# Side-chain requirements of a nanobody against an archaeal chaperone

A helical surface that mixes leucine, isoleucine and methionine with lysine, arginine and glutamate poses a chemical problem: a binder must cover the nonpolar groups without leaving the neighbouring charges stripped of water and unpaired. The site examined here, on a proteasome assembly chaperone family protein from a Candidatus Bathyarchaeota archaeon, was of this kind.

Target sequence: MSRARIFKDELIERNIKFLAIYIETTNACLILLSEKEDRLGTLVAAIPPGKGLIGPATSSVLLGSKNATLARILAERMASKTNKVALVSIYLETLEESVAGPILIRLIEKIQSKKAEKEETKTEAEKVKEAET

Starting nanobody sequence: QVQLVETGGGLVQPGGSLRLSCTASGYKINAYGTNWVRQAPGKGLEWLSGIGIQAGNIYYVDSVKGRFTISRDNAKNTLYLQMNSLQPDDTAVYFCAREKGSFFSDELAYWGQGTQVTVSS

Structure prediction before any mutation:
Amino acid sequence: MSRARIFKDELIERNIKFLAIYIETTNACLILLSEKEDRLGTLVAAIPPGKGLIGPATSSVLLGSKNATLARILAERMASKTNKVALVSIYLETLEESVAGPILIRLIEKIQSKKAEKEETKTEAEKVKEAET
Amino acid sequence: QVQLVETGGGLVQPGGSLRLSCTASGYKINAYGTNWVRQAPGKGLEWLSGIGIQAGNIYYVDSVKGRFTISRDNAKNTLYLQMNSLQPDDTAVYFCAREKGSFFSDELAYWGQGTQVTVSS
Repeated sequence: MSRARIFKDELIERNIKFLAIYIETTNACLILLSEKEDRLGTLVAAIPPGKGLIGPATSSVLLGSKNATLARILAERMASKTNKVALVSIYLETLEESVAGPILIRLIEKIQSKKAEKEETKTEAEKVKEAET
Repeated sequence: QVQLVETGGGLVQPGGSLRLSCTASGYKINAYGTNWVRQAPGKGLEWLSGIGIQAGNIYYVDSVKGRFTISRDNAKNTLYLQMNSLQPDDTAVYFCAREKGSFFSDELAYWGQGTQVTVSS
């Protein structure tokens, strides 16, 4: 069995630092999205739609209320795309949801690209290492 | 560097079958949604089928549903399109195309060169 994978990344936009910690297990994904420093904010869980069903994932706010609409949108989309339980935490201080939403989406996609690139780089390094052995 | 290469096209008689392959390099094929799109002579692009990050997220346009089957082999980093009951109207160049983002962008940003399928008697 493989261990959980953890990815961290950041993005600076409008002179504000946005941070993400992404954790992936066999059956779930969790992302902590924060402004300035890693902090737990409003927390939402989403469950993917049933197999063969068309429609959005089901979500519940587990903690907090600020930015809950954005957290639901992100969690439901992640659950639907991965067919995993998705947990999303959002902590924002400065920007309203409508401005922050696109920024946080770009940060999430940045993590996914980093994940894909890391796997590509490891594969190439493994091939070189095997050839040298 | 992201590359997609389609193979398996050719000439087939009406009612025949073909299996197209799309081999990805530069990324893992199950990290993004991947789609089959065709272009008939003198026509625009027609989306046919897609498979998401999870293999159970499979979609078809109504006109090919029941005749075409999309599948994926993650070990071979390859997408397939099994095409049955082919008719002259299926004559086209067939492309595979990858979505730009994993979660939030369904835009098809990476395309293969295409493979020709010709259905004629």

All structures and binding changes came from computational assessment of predicted interfaces, and none was measured. Residues were numbered sequentially along each chain, without an antibody numbering scheme. Each mutant was compared with the best design up to that point, termed the reference. The first reference was the starting nanobody, which could not be placed reliably on the target.

## Mutant 1: G26L

Leucine replaced G26 in the binder's first complementarity-determining region (CDR1), where no contacts could be assigned. Predicted binding was essentially unchanged, and glycine was retained. The mutant's placement was also uncertain, which prevented a structural interpretation.

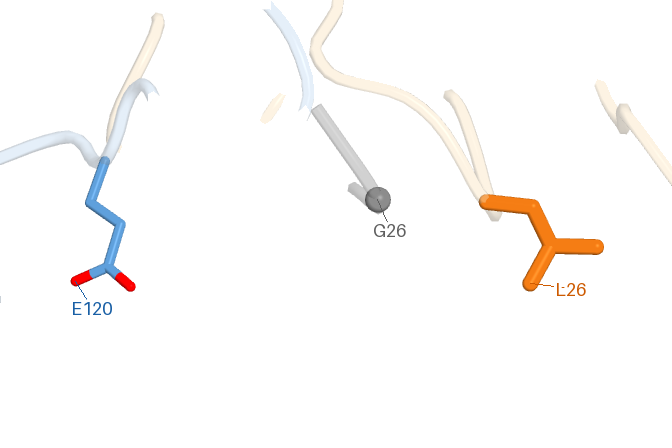
G26L near target E120, with the old residue in gray, the new one in orange and the target in blue. Throughout, dashed lines are the polar contacts of just the one model drawn; the text follows the consensus of the predictions, so the two can differ.

## Mutant 2: K28Y

Binder K28, another CDR1 residue without assignable partners, was changed to tyrosine, exchanging a positive charge for an aromatic ring. The mutant came out behind in the prediction and was set aside. Neither design had a dependable pose, so contacts could not explain the loss.

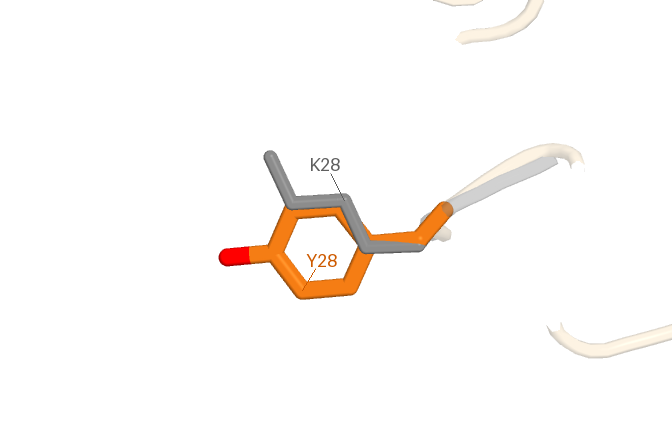
K28Y, with the old binder superimposed on the new pose and no target residue near enough to draw.

## Mutant 3: Q54S

In CDR2, binder Q54, whose contacts were likewise undefined, was shortened to serine. The mutation was predicted to boost binding greatly, and this mutant became the reference. A credible pose emerged, with S54 resting against target N83, a loop residue. The smaller polar side chain may have allowed an approach that glutamine obstructed.

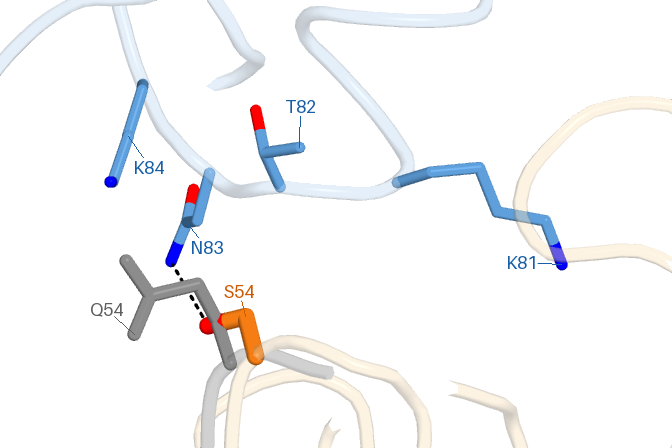
Q54S beside target K81, T82, N83 and K84.

## Mutant 4: Y32A

Binder Y32 in CDR1, which formed a hydrogen bond with target S113, was truncated to alanine. A large predicted loss followed, and tyrosine was kept. The complex was no longer well defined, possibly because a methyl group could reproduce neither the reach nor the polar tip of tyrosine.

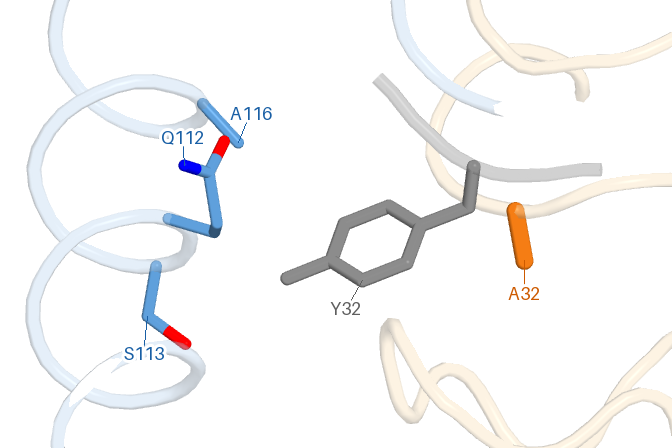
Y32A with target Q112, S113 and A116.

## Mutant 5: F103L

Leucine replaced binder F103 in CDR3. The phenylalanine had packed against target M78, K81, T82, I108 and Q112, with backbone hydrogen bonds to R77 and E109. The mutant scored above the reference in the prediction and was carried forward.

L103 preserved the backbone bonds but packed only against target Q112. Meanwhile, binder F104 gained contact with target M78, and binder S54 lost its packing against N83. The smaller residue probably gave its neighbour room to settle onto the nonpolar surface, suggesting that a residue's own contacts can be a poor guide to the fit of its loop.

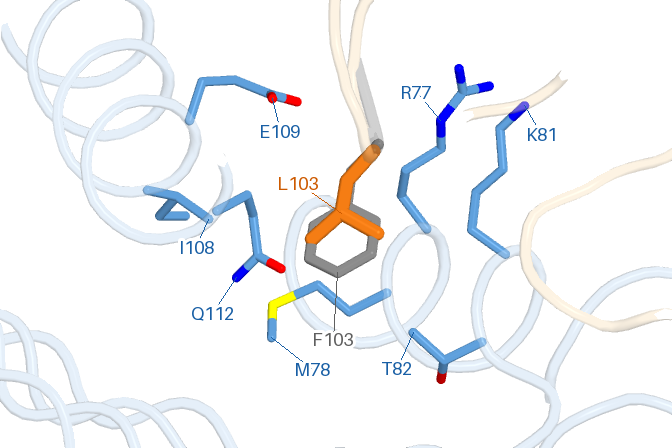
F103L among target R77, M78, K81, T82, I108, E109 and Q112.

## Mutant 6: D106W

Binder D106 in CDR3, which formed salt bridges with target R77 and K81, was mutated to tryptophan. This was predicted to diminish binding sharply, so the reference stood. No reliable pose remained. The bulky indole presumably deprived the basic side chains of an oxygen partner and may also have crowded them.

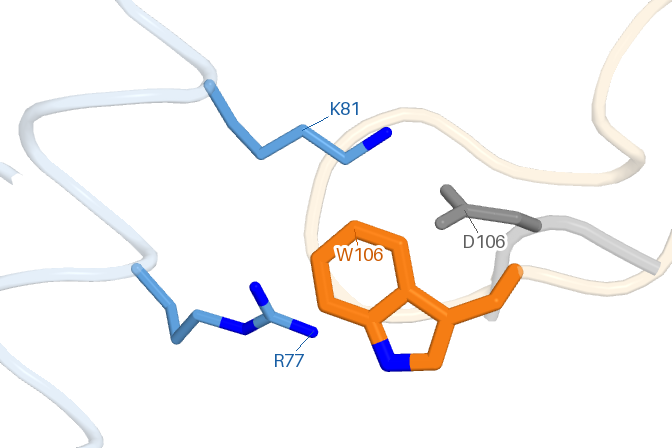
D106W facing target R77 and K81.

## Mutant 7: D106I

The same aspartate, paired with target R77 and K81, was next changed to isoleucine. The mutant came out far behind in the prediction and was dropped. I106 only grazed R77. Because a much smaller residue than tryptophan also fared badly, the loss of polar pairing seemed a better explanation than bulk alone.

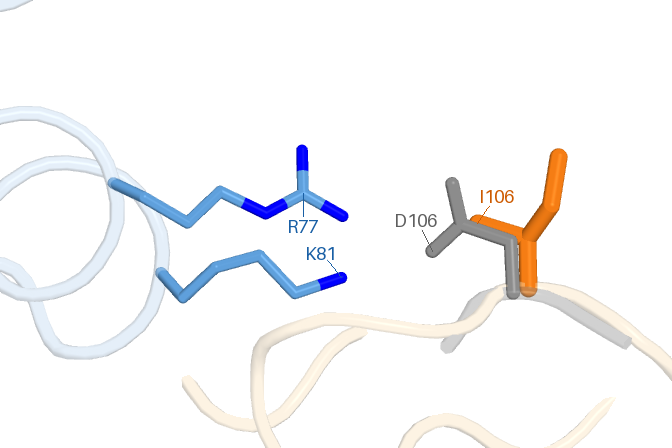
D106I with target R77 and K81.

## Mutant 8: I53D

Aspartate replaced binder I53, a CDR2 residue in slight contact with target K81. The predicted loss was large, and isoleucine stayed. The nanobody could no longer be positioned with confidence. Although a nearby lysine might seem to invite an acid, its stem is nonpolar, and a carboxylate there may have shed water without gaining a well-aligned salt bridge.

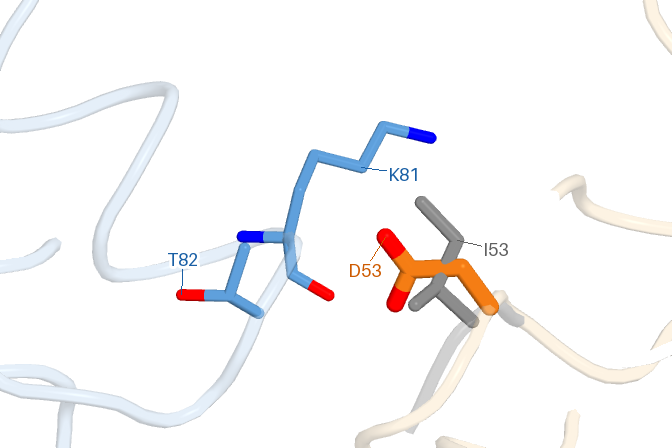
I53D superimposed on the earlier design's pose, beside target K81 and T82.

## Mutant 9: D106N

Binder D106, the salt-bridge partner of target R77 and K81, was converted to asparagine, which is similar in shape but neutral. The prediction placed the mutant about level with the reference, which kept its aspartate. N106 formed hydrogen bonds with the same target residues. Together with the tryptophan and isoleucine results, this suggested that a compact hydrogen-bond acceptor mattered more than formal charge.

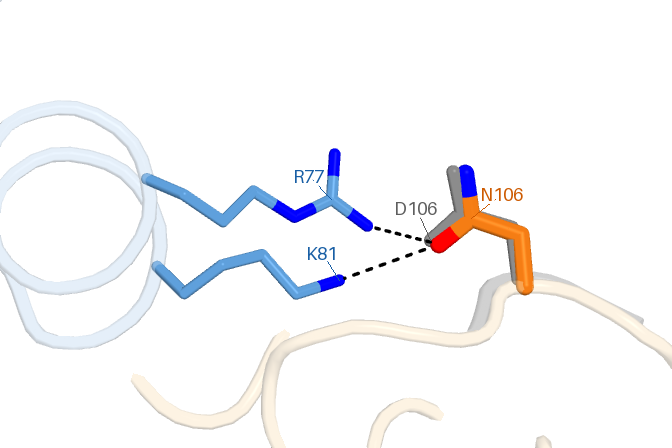
D106N alongside target R77 and K81.

## Mutant 10: Y32V

Valine was substituted for binder Y32, which in the current reference only brushed target Q112, S113 and A116. The mutant scored far below the reference in predicted binding and was not retained. Its placement was uncertain. As with alanine, a short aliphatic group apparently could not stand in for tyrosine, although such light contacts did not explain the size of the loss.

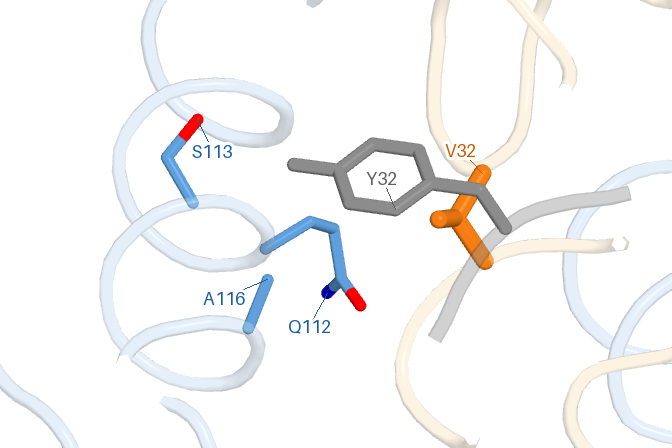
Y32V near target Q112, S113 and A116.

## Mutant 11: E99V

Binder E99 in CDR3, joined to target K81 by a salt bridge, was changed to valine. The mutation was predicted to diminish binding greatly and was rejected. No trustworthy arrangement of the complex was obtained. Valine probably left the lysine less well paired, though this mutant could not separate the roles of charge, length and polarity.

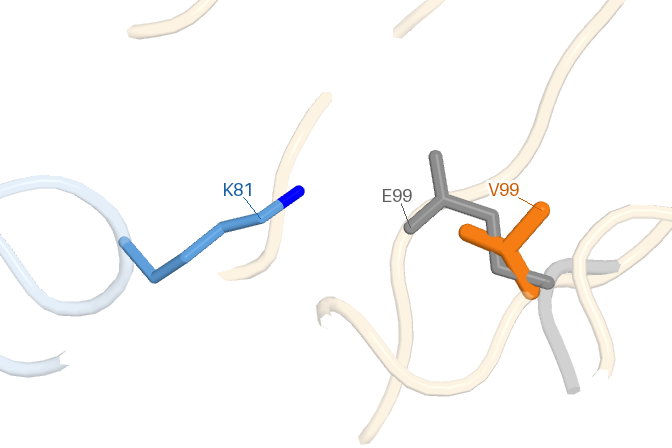
E99V overlaid on the earlier design's pose, with target K81.

## Mutant 12: G101K

Lysine replaced binder G101, a CDR3 residue in marginal contact with target E109. The result was a large predicted loss, and glycine remained. Despite the possibility of pairing with E109, the mutant lacked a dependable pose. The loop may have had no room for a long side chain, or may have needed a backbone conformation that favours glycine.

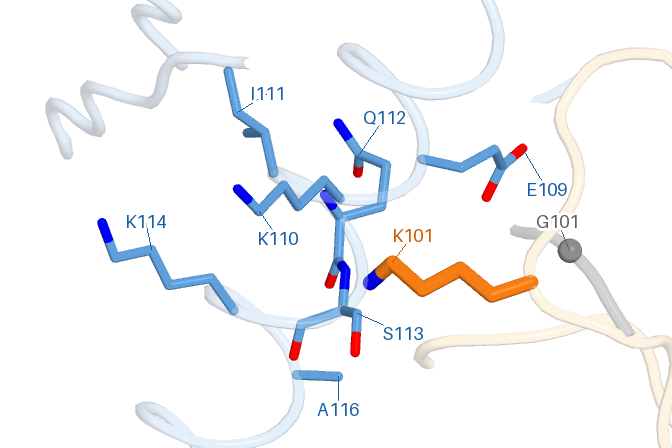
G101K placed on the earlier design's pose, with target E109 through K114 and A116.

## Mutant 13: Y32W

Binder Y32, lying lightly against target Q112, S113 and A116, was enlarged to tryptophan. In the prediction this mutant came out far behind, leaving the reference unchanged. Its orientation on the target was unresolved. With both smaller and larger replacements disfavoured, the position appeared to depend on tyrosine's particular shape, its hydroxyl group, or both.

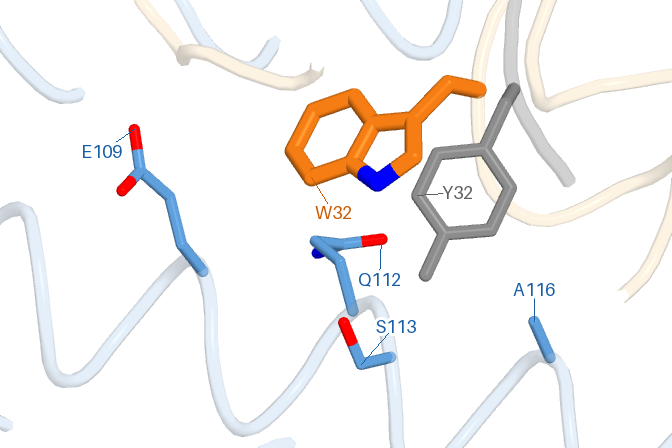
Y32W with target E109, Q112, S113 and A116.

## Mutant 14: G26L

Leucine was again substituted for binder G26, which now made glancing contact with target E120 in a reference carrying Q54S and F103L. The mutation gave a predicted gain and was adopted. L26 skimmed target E117 and K118, while binder K28 lost its packing against E120. These small changes did not clearly explain the gain. Since the same mutation had been neutral in the starting nanobody, its benefit may have required an interface already established elsewhere.

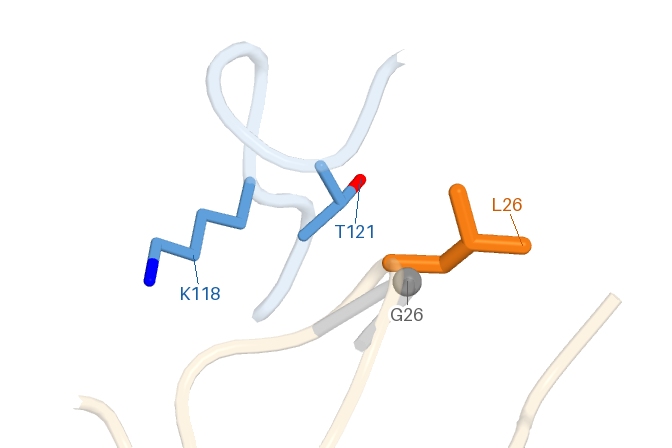
G26L near target K118 and T121.

## Mutant 15: Y27A

Binder Y27 in CDR1, which lightly touched target A116 and K118, was reduced to alanine. The mutation was predicted to diminish binding severely, and tyrosine was retained. The pose became unreliable. Given its sparse target contacts, the ring may have served mainly to support the conformation of CDR1.

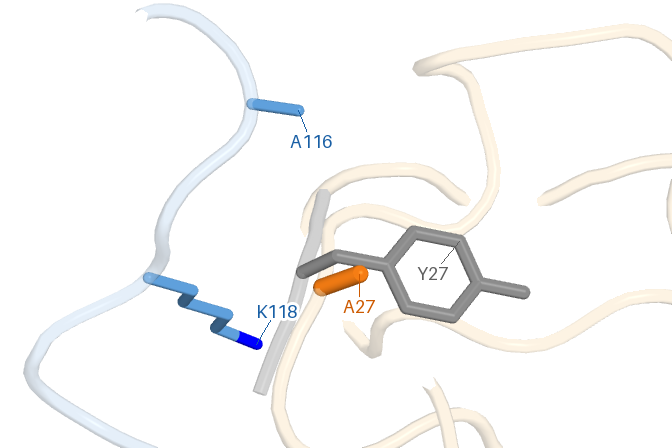
Y27A superimposed on the earlier design's pose, with target A116 and K118.

## Mutant 16: L103F

Binder L103, which packed against target Q112 and made backbone hydrogen bonds to R77 and E109, was returned to phenylalanine. The mutant scored far below the reference in the prediction, so leucine stayed.

F103 kept those interactions and regained packing against target M78, K81, T82 and I108, but binder F104 lost contact with M78. Binder K28 also no longer lay near the like-charged target R5, a relief that evidently did not compensate. The result supported the inference that a ring at position 103 competed with F104 for the nonpolar surface.

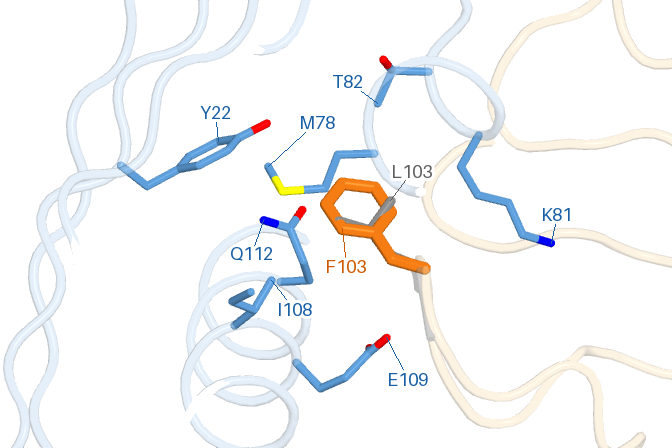
L103F among target Y22, M78, K81, T82, I108, E109 and Q112.

## The resulting design and the preferences of the site

The best design combined G26L, Q54S and F103L. It came out far ahead of the starting nanobody in predicted binding, although its interface was modelled with only moderate confidence.

Final nanobody sequence: QVQLVETGGGLVQPGGSLRLSCTASLYKINAYGTNWVRQAPGKGLEWLSGIGISAGNIYYVDSVKGRFTISRDNAKNTLYLQMNSLQPDDTAVYFCAREKGSLFSDELAYWGQGTQVTVSS

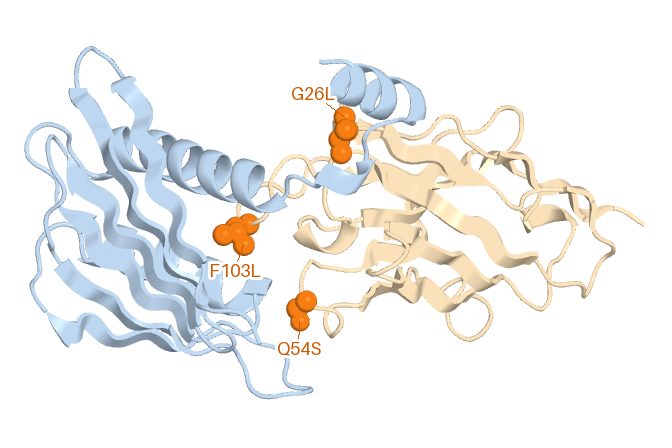
The whole final complex, with the target in pale blue, the binder in pale orange and the side chains that differ from the start as orange spheres.

CDR3 carried much of the modelled interface. Binder F104 lay against target L74, R77, M78, I105, I108 and E109, although it was never itself varied. Backbone hydrogen bonds linked binder S102, L103 and F104 to target E109, while binder E99 paired with target K81 and binder D106 with R77 and K81. From CDR2, I53 packed against target K81 and T82. In CDR1, A31 and Y32 covered target A116, whose backbone was hydrogen-bonded to that of binder K28. That lysine remained near target R5, a possible source of repulsion.

The predictions favoured a binder with leucine at 103 beside the aromatic F104, and with polar partners for the target's basic residues: glutamate at 99 and either aspartate or asparagine at 106. They also favoured small residues at 54 and 101, isoleucine at 53, tyrosines at 27 and 32 and, once the other mutations were present, leucine at 26. They weighed against hydrophobic replacements at 99 and 106, phenylalanine at 103, tyrosine at 28 in the starting background, and aspartate at 53 or lysine at 101, even with an opposite target charge nearby.